User: Which surface does this binder cover? The target is N-(5'-phosphoribosyl)anthranilate isomerase from Bacillaceae, and the binder is a 68-residue miniprotein.

Target sequence: MNIKVCGHQSLQDVETTLKTDIGYLGFIFAPSKRRVQAEQVREWIDSVDIKEKKLVGVFVNASFEEIADILKVVPLDVIQCHGTESPAYILTLKQMTNCEIWKAIHHEPSAVERMKTYENTVEGYVIDAKVSGQWGGTGQTFAWEYIPQYIEEAKRQGAECYIAGGVNVDTIDQLLTYSPSAIDIASGSETNGVKDLAKIKTIEDKVISYVTASSR

Starting binder: MSYVEKFKKQYRSAYEYYKANGGEGKEDFKAALRYAIKLLEDGEQVSLSPEVAEELAKFLEEILAKLD

Predicted complex (target, then binder):
């Protein structure tokens, strides 16, 4: 199971996540309490051994020029499109970079149909709760009985499916009962806005225990 | 399927999505097409011959014209 921790805001946050087996580090370049600048991120990753961890840049309806400028500074592995970016936008983005592209999909009745419109354009989906006036990262959950439909559609396309929204130490056990293929942790990884190693390790250990028990 | 065939199929599918969605996001679609044409004309596409790049740019121009 793939695990992403999103919203790294400092070198300390990066160093905290480096103490874990978490595979994906998220950085937010869109309007957010957790927004960072490309030069800050470059400085942090140059100060450490990032090892085999992947860097995810999160954007909301960014211009192609803005993304190109950020890519010149930070060697992102993944571009996560978390706004209303169309299939045409994704296709053009794929023309300018070799990054994996992930598309965020808000939970709603038409969400699976929307996923189908991105078929063969993205390597992953991020499914989260829809909150009016917010793009994501709210700590809200959606009706998780719908998770199997999202996983099935992503698998049909050969894409990953990250479950986001309200993933934390208190909710992880229930989430795991739906057998998610990947998870995305933002506020649930933090105490007072700083990445919390104990919370991240607790979630990681529960995932490992679940996967081990399920394989038996 | 060749790179050219895949490219055209993908952008045709994006056009059909745009139409099925009631033409929502027209300016964003135009912006995406113009930027892709720019990349092709500037020769920033890796491993494309000038002839292929011109063919794909003309194809995108045809879609762009349908949005007006």
């Amino acid at each position: 199971m793939n695990i992403k921790v999103c919203g790294h805001q400092s070198l300390q946050d990066v160093e905290t996540t480096l103490k874990t087996d978490i595979g994906y580090l998220g950085f937010i370049f869109a309007p957010s309490k957790r927004r960072v600048q490309a030069e800050q991120v470059r400085e942090w990753i140059d100060s450490v051994d990032i090892k085999e961890k992947k860097l995810v840049g999160v954007f909301v309806n960014a211009s192609f020029e803005e993304i190109a400028d950020i890519l010149k500074v930070v060697p992102l592995d993944v571009i996560q499109c978390h706004g209303t970016e169309s299939p045409a936008y994704i296709l053009t983005l794929k023309q300018m970079t070799n990054c994996e592209i992930w598309k965020a999909i808000h939970h709603e009745p038409s969400a699976v149909e929307r996923m189908k419109t991105y078929e063969n354009t993205v390597e992953g989906y991020v499914i989260d709760a829809k909150v009016s006036g917010q793009w994501g990262g709210t700590g809200q959950t959606f009706a998780w009985e719908y998770i199997p439909q999202y996983i099935e559609e992503a698998k049909r396309q050969g894409a990953e499916c990250y479950i986001a929204g309200g993933v934390n130490v208190d909710t992880i056990d229930q989430l795991l009962t739906y057998s998610p293929s990947a998870i995305d942790i933002a506020s649930g990884s933090e105490t007072n806005g700083v990445k919390d190693l104990a919370k991240i390790k607790t979630i990681e250990d529960k995932v490992i225990s679940y996967v081990t028990a399920s394989s038996r | 399927m060749s790179y050219v065939e895949k490219f055209k199929k993908q952008y045709r599918s994006a056009y059909e999505y745009y139409k099925a969605n009631g033409g929502e996001g027209k300016e964003d679609f135009k912006a995406a097409l113009r930027y892709a044409i720019k990349l092709l004309e500037d020769g920033e596409q890796v491993s494309l011959s000038p002839e292929v790049a011109e063919e794909l740019a003309k194809f995108l121009e045809e879609i762009l014209a349908k949005l007006d």

Reply: A mostly helical patch of the target, running from P87 to M96 and flanked by F64, T117 and N120. The binder meets it mainly with its first and second helices. Every structure and outcome here is computed, with no experiment behind it.

User: Each round mutates the best design so far, the incumbent. Do Y to R at position 11 and A to I at position 14 push predicted affinity up or down?

Reply: Down, sharply. In the binder's first helix, Y11 lies against target L91 and hydrogen-bonds to T92, while A14 touches target A88. The variant has no reliable modelled placement, and the blame can't be divided.

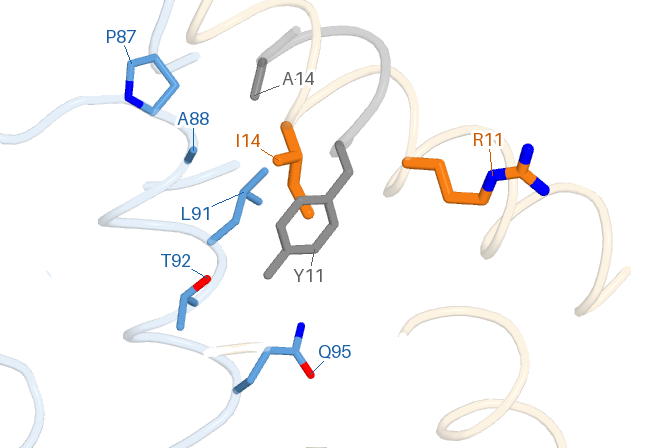
Y to R at position 11 and A to I at position 14, overlaid on the earlier pose near A88, L91 and T92, with old side chains gray, new ones orange and target residues blue. Each close-up shows one of several predicted models, with close polar atoms joined by dashes; the description keeps to bonds found in a majority of the models.

User: Will L to V at position 39 strengthen predicted binding?

Reply: No, it becomes much weaker. From the second helix, leucine rests against target Q95 and M96. Valine only grazes them, probably because it is too short.

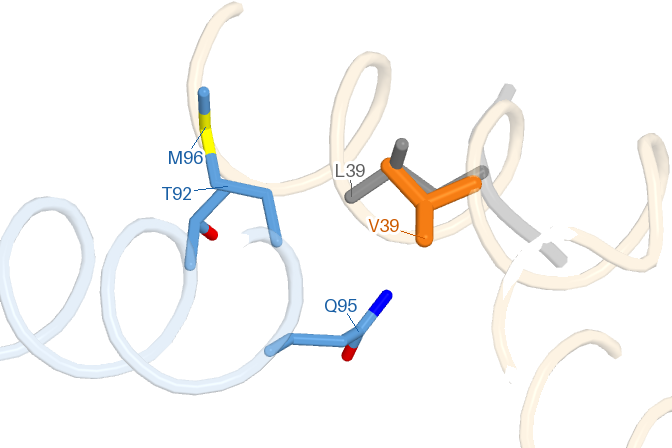
L to V at position 39, near target Q95 and M96.

User: True or false: F to R at position 7 would outperform the incumbent.

Reply: False, it is predicted to underperform. The first-helix ring leans on target Q95, whereas flexible arginine merely brushes L91, K94 and Q95. Binder A14 and Y17 also lose touch with target A88 and P87, respectively.

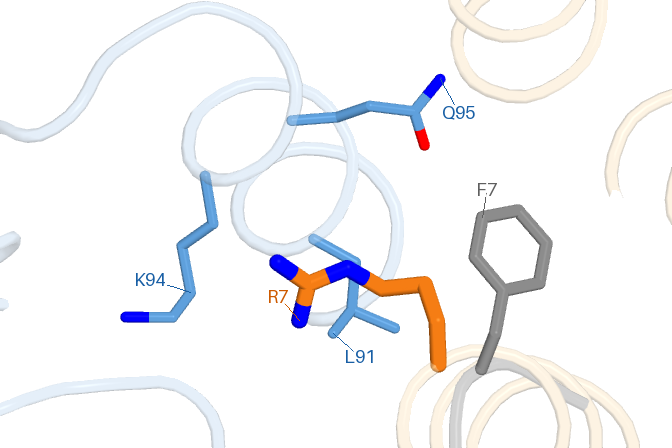
F to R at position 7, near target L91, K94 and Q95.

User: Say whether A to H at position 32 hurts or helps.

Reply: It hurts predicted binding badly. This second-helix alanine nestles against target F64 and A88, its backbone hydrogen-bonding to T92. Histidine yields no dependable pose, suggesting too little room for its ring.

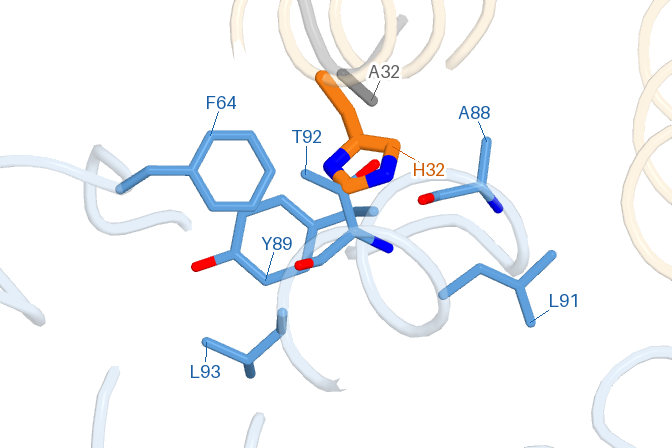
A to H at position 32, overlaid on the earlier pose near target F64, A88 and T92.

User: What's your view on Y to N at position 3 with A to F at position 32: up or down?

Reply: Down, in the prediction. Shorter N3, in the first helix, loses tyrosine's hydrogen bond to target Q95. F32 keeps alanine's contacts and adds target Y89. The lost bond, the extra bulk or both could be responsible.

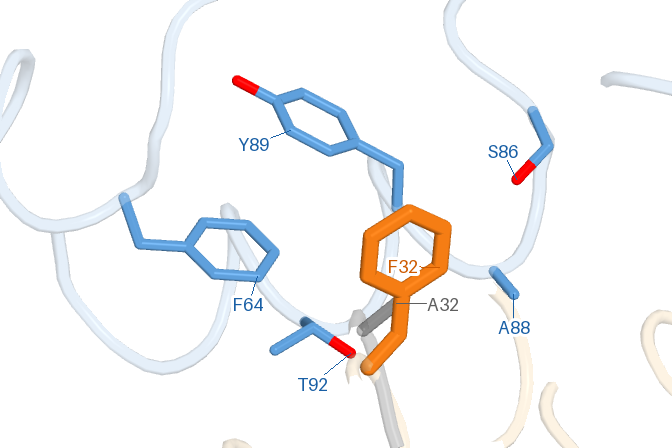
A to F at position 32, near target F64, A88 and Y89.

User: Will A to T at position 36 let the binder engage more strongly?

Reply: No, far less strongly, as modelled. Alanine, in the second helix, sits against target T92. Threonine hydrogen-bonds to it and touches Q95, but binder Y11 loses its bonds to T92. The newcomer seems to displace a more valuable partner.

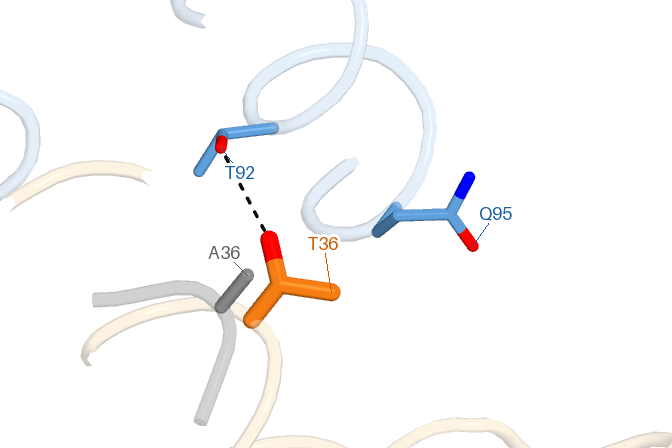
A to T at position 36, near target T92 and Q95.

User: True or false: A to M at position 32 would beat the incumbent.

Reply: False, its predicted binding is far worse. Methionine adds target Y89 to alanine's contacts, but binder A14, Y17 and L39 lose A88, P87 and Q95, respectively. Its bulk may wedge the surfaces apart.

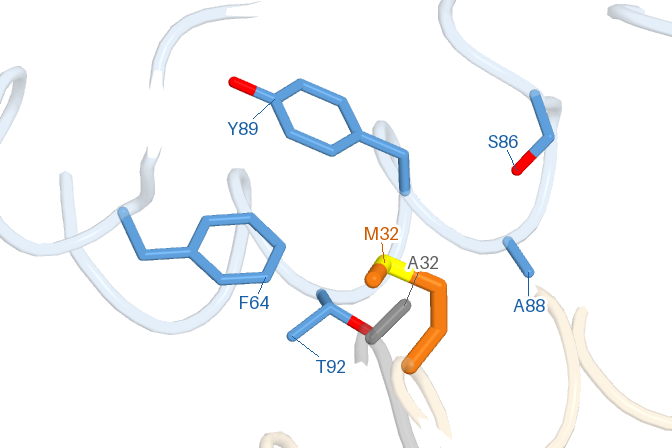
A to M at position 32, near target F64, A88 and Y89.

User: Does V to K at position 46 hurt or help?

Reply: It helps predicted binding and joins the incumbent. Neither residue at this loop position holds on to the target. Binder Y35 gains target E65 and M96 while Y17 loses P87, but the contacts don't reveal how lysine brings this about.

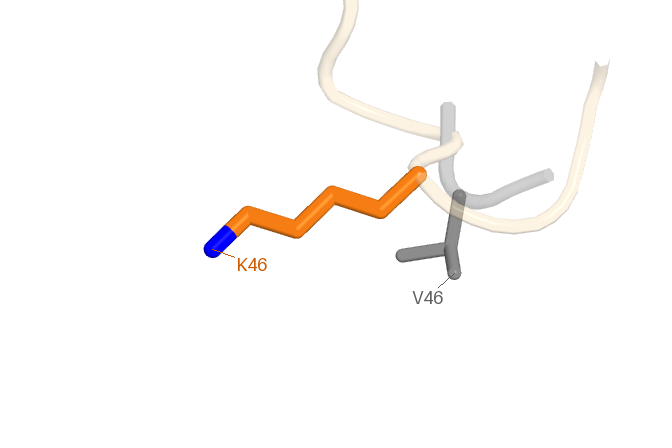
V to K at position 46, with no target residue close enough to draw.

User: Which way does F to I at position 7 push affinity?

Reply: Steeply down, by prediction. Isoleucine scarcely reaches target Q95, and binder A14 loses target A88. Being hydrophobic is apparently no substitute for the ring's shape and reach.

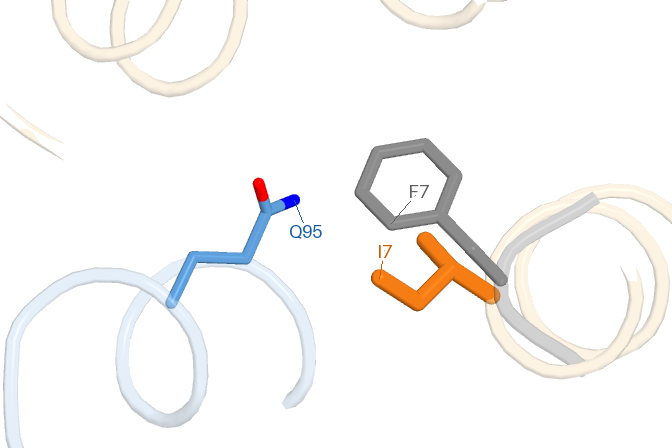
F to I at position 7, near target Q95.

User: Will Y to N at position 11 tighten binding?

Reply: No, the predicted result is far weaker, with no trustworthy pose. Asparagine can form hydrogen bonds, but is probably too short to cover target L91 and reach T92 as tyrosine does.

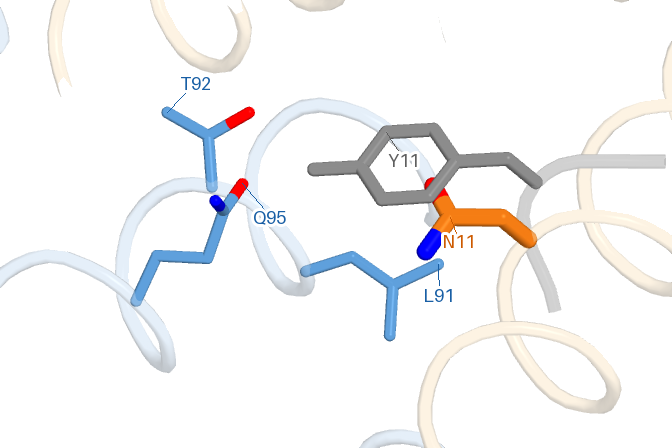
Y to N at position 11, near target L91, T92 and Q95.

User: True or false: S to R at position 13 with Q to V at position 45 would outperform the incumbent.

Reply: True, in the model, and both mutations stay. Serine, in the first helix, had no lasting partner. Long, positive arginine hydrogen-bonds to the backbone of target K116 and E119 and forms a salt bridge with E119. In the loop, V45 trades glutamine's bond to the backbone of target Q95 for nonpolar contact with that residue. Neither mutation earns sole credit.

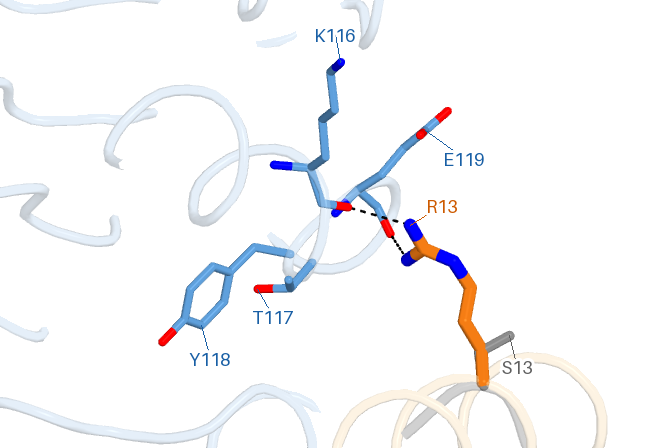
S to R at position 13, near target K116, T117 and E119.

User: Say whether D to Q at position 28 hurts or helps.

Reply: Neither, by prediction, so the incumbent stands. Aspartate, in the second helix, has no settled contact. Longer glutamine hydrogen-bonds to target S86 and lies against Y89, but new contacts need not bring a net gain.

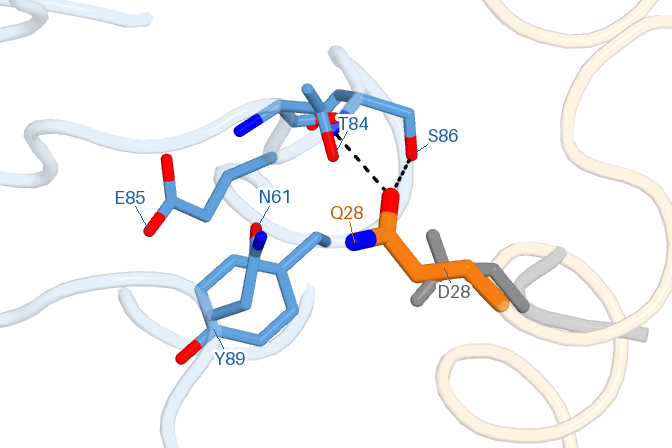
D to Q at position 28, near target S86 and Y89.

User: And Y to I at position 17, up or down?

Reply: Predicted affinity goes up, making this the incumbent. Both first-helix side chains touch target T117. Binder R13 gives up E119, salt bridge included, and bonds to T117's backbone. The smaller isoleucine may let this end settle better.

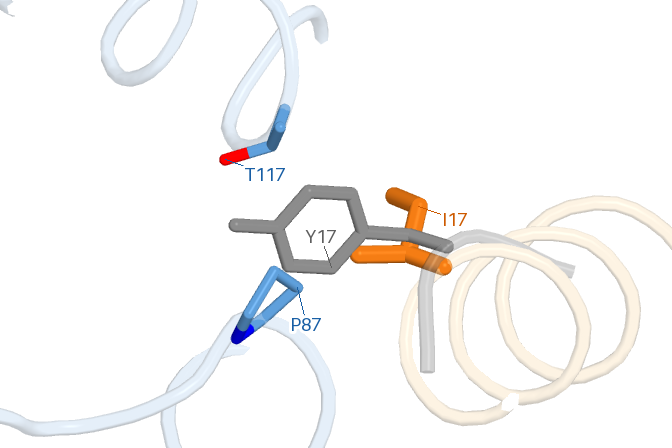
Y to I at position 17, near target P87 and T117.

User: Will F to W at position 7 with I to V at position 17 strengthen the grip?

Reply: No, the modelled grip weakens. Tryptophan keeps contact with target Q95 and adds a hydrogen bond, while valine still touches T117. The contacts don't explain the drop, and either mutation could cause it.

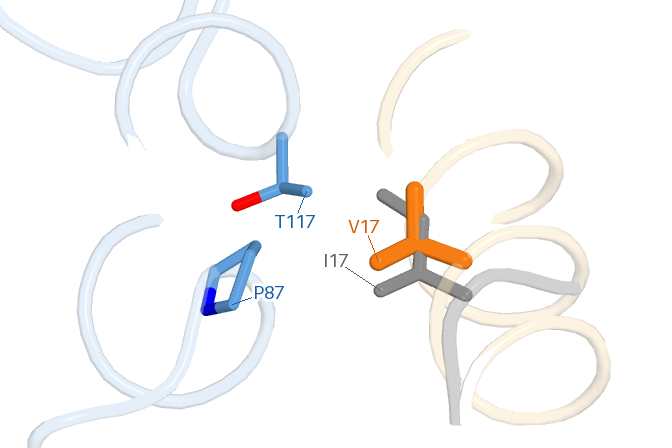
I to V at position 17, near target P87 and T117.

User: True or false: K to V at position 19, D to Q at position 28, K to I at position 30 and A to S at position 32 together would beat the incumbent.

Reply: True, as predicted, and all are carried forward. Positions 19 and 30 stay off the interface. Q28 again reaches target S86 and Y89. Serine remains small, keeps alanine's contacts and adds a hydrogen bond to target Y89's backbone. Binder A14 gains P87, and Y35 gains M96. Q28 alone made no difference earlier, but no single cause is isolated.

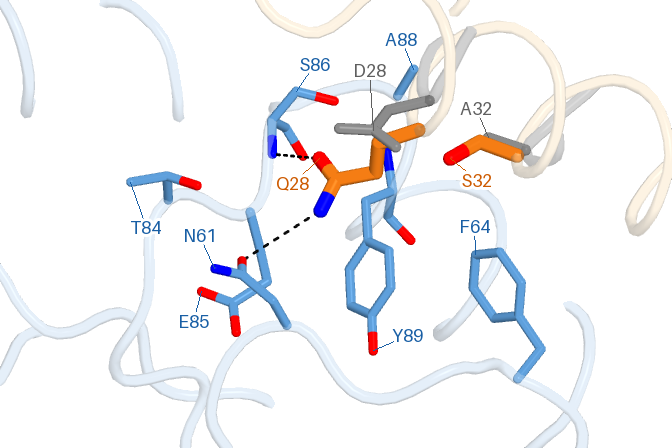
A to S at position 32 and D to Q at position 28, near target F64, S86 and Y89.

User: Do Y to F at position 11, Q to D at position 28, F to Y at position 29 and Y to E at position 35 hurt or help?

Reply: They hurt predicted binding severely, leaving no credible pose. F11 lacks the hydroxyl for bonding to target T92, D28 shortens the reach toward S86, and Y29 adds polarity near A88. E35 replaces a second-helix ring spanning target F64, E65, T92 and M96 with a charge that E65 might repel. Any could contribute.

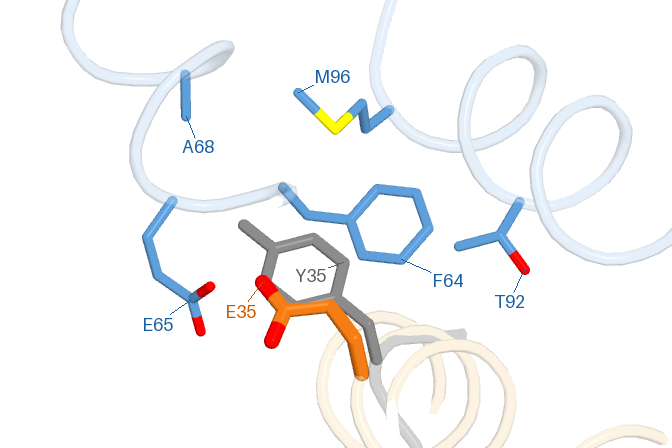
Y to E at position 35, overlaid on the earlier pose near target F64, E65 and M96.

User: Do S to D at position 32 and A to S at position 36 move affinity up or down?

Reply: Far down, in the prediction. D32 gains a hydrogen bond to target S86 but loses F64. S36 still touches T92 and bonds to Q95, while binder Y3 and Q28 lose their bonds to Q95 and S86. Burying a charge may be costly, though the mutations can't be separated.

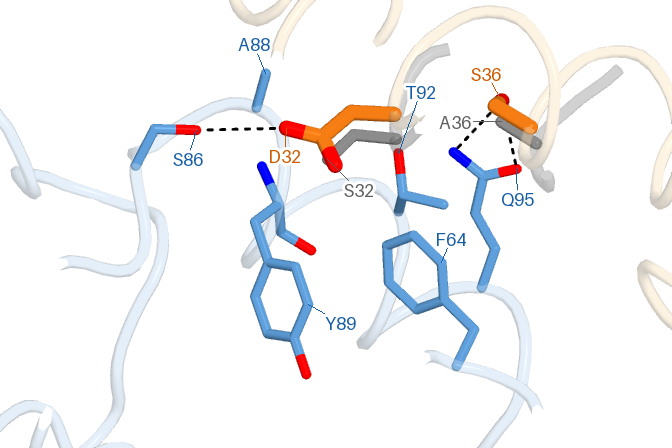
S to D at position 32 and A to S at position 36, near target S86, T92 and Q95.

User: Will Q to E at position 28 make binding stronger?

Reply: No, it is predicted to be about as strong, so glutamine stays. Glutamate likewise bonds to target S86 and touches Y89, suggesting that charge matters little here.

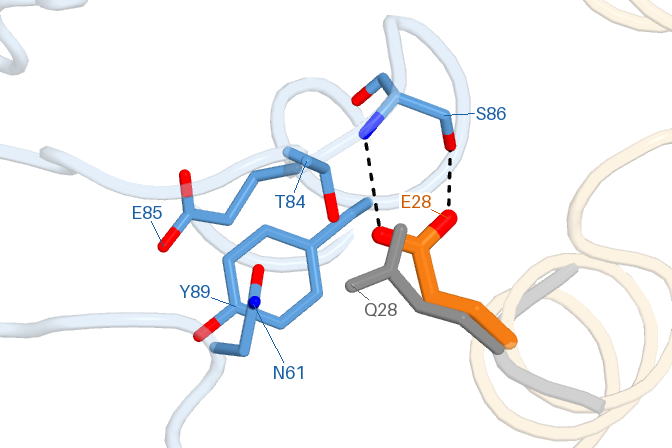
Q to E at position 28, near target S86 and Y89.

User: Which design comes out best, and what does this target want?

Reply: The incumbent, whose modelled interface is confident and whose predicted binding far exceeds the start's. It carries R13, I17, V19, Q28, I30, S32, V45 and K46.

Final binder: MSYVEKFKKQYRRAYEIYVANGGEGKEQFIASLRYAIKLLEDGEVKSLSPEVAEELAKFLEEILAKLD

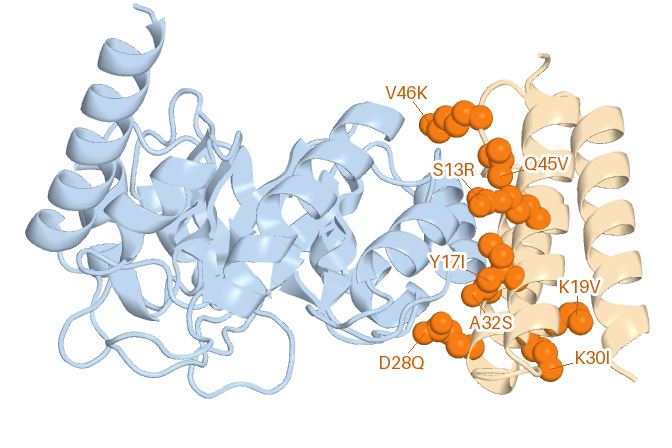
The final complex, target pale blue and binder pale orange, with changed side chains as orange spheres.

The predictions favor keeping binder Y11 against target L91 and T92, F7 against Q95, and full-length L39 against Q95 and M96. Binder Y35, spread across F64 and M96, also looks central, though it is never changed alone. Between them, they favor small side chains: alanine or serine at 32, and alanine at 36.

At the edge near target T117, they favor isoleucine over tyrosine at 17, and R13 is part of a favored pair. Position 28 tolerates aspartate, glutamine or glutamate. They argue against bulk at 32, shorter side chains at 11 and 39, and new hydrogen bonds that cost Y11 its hold on T92.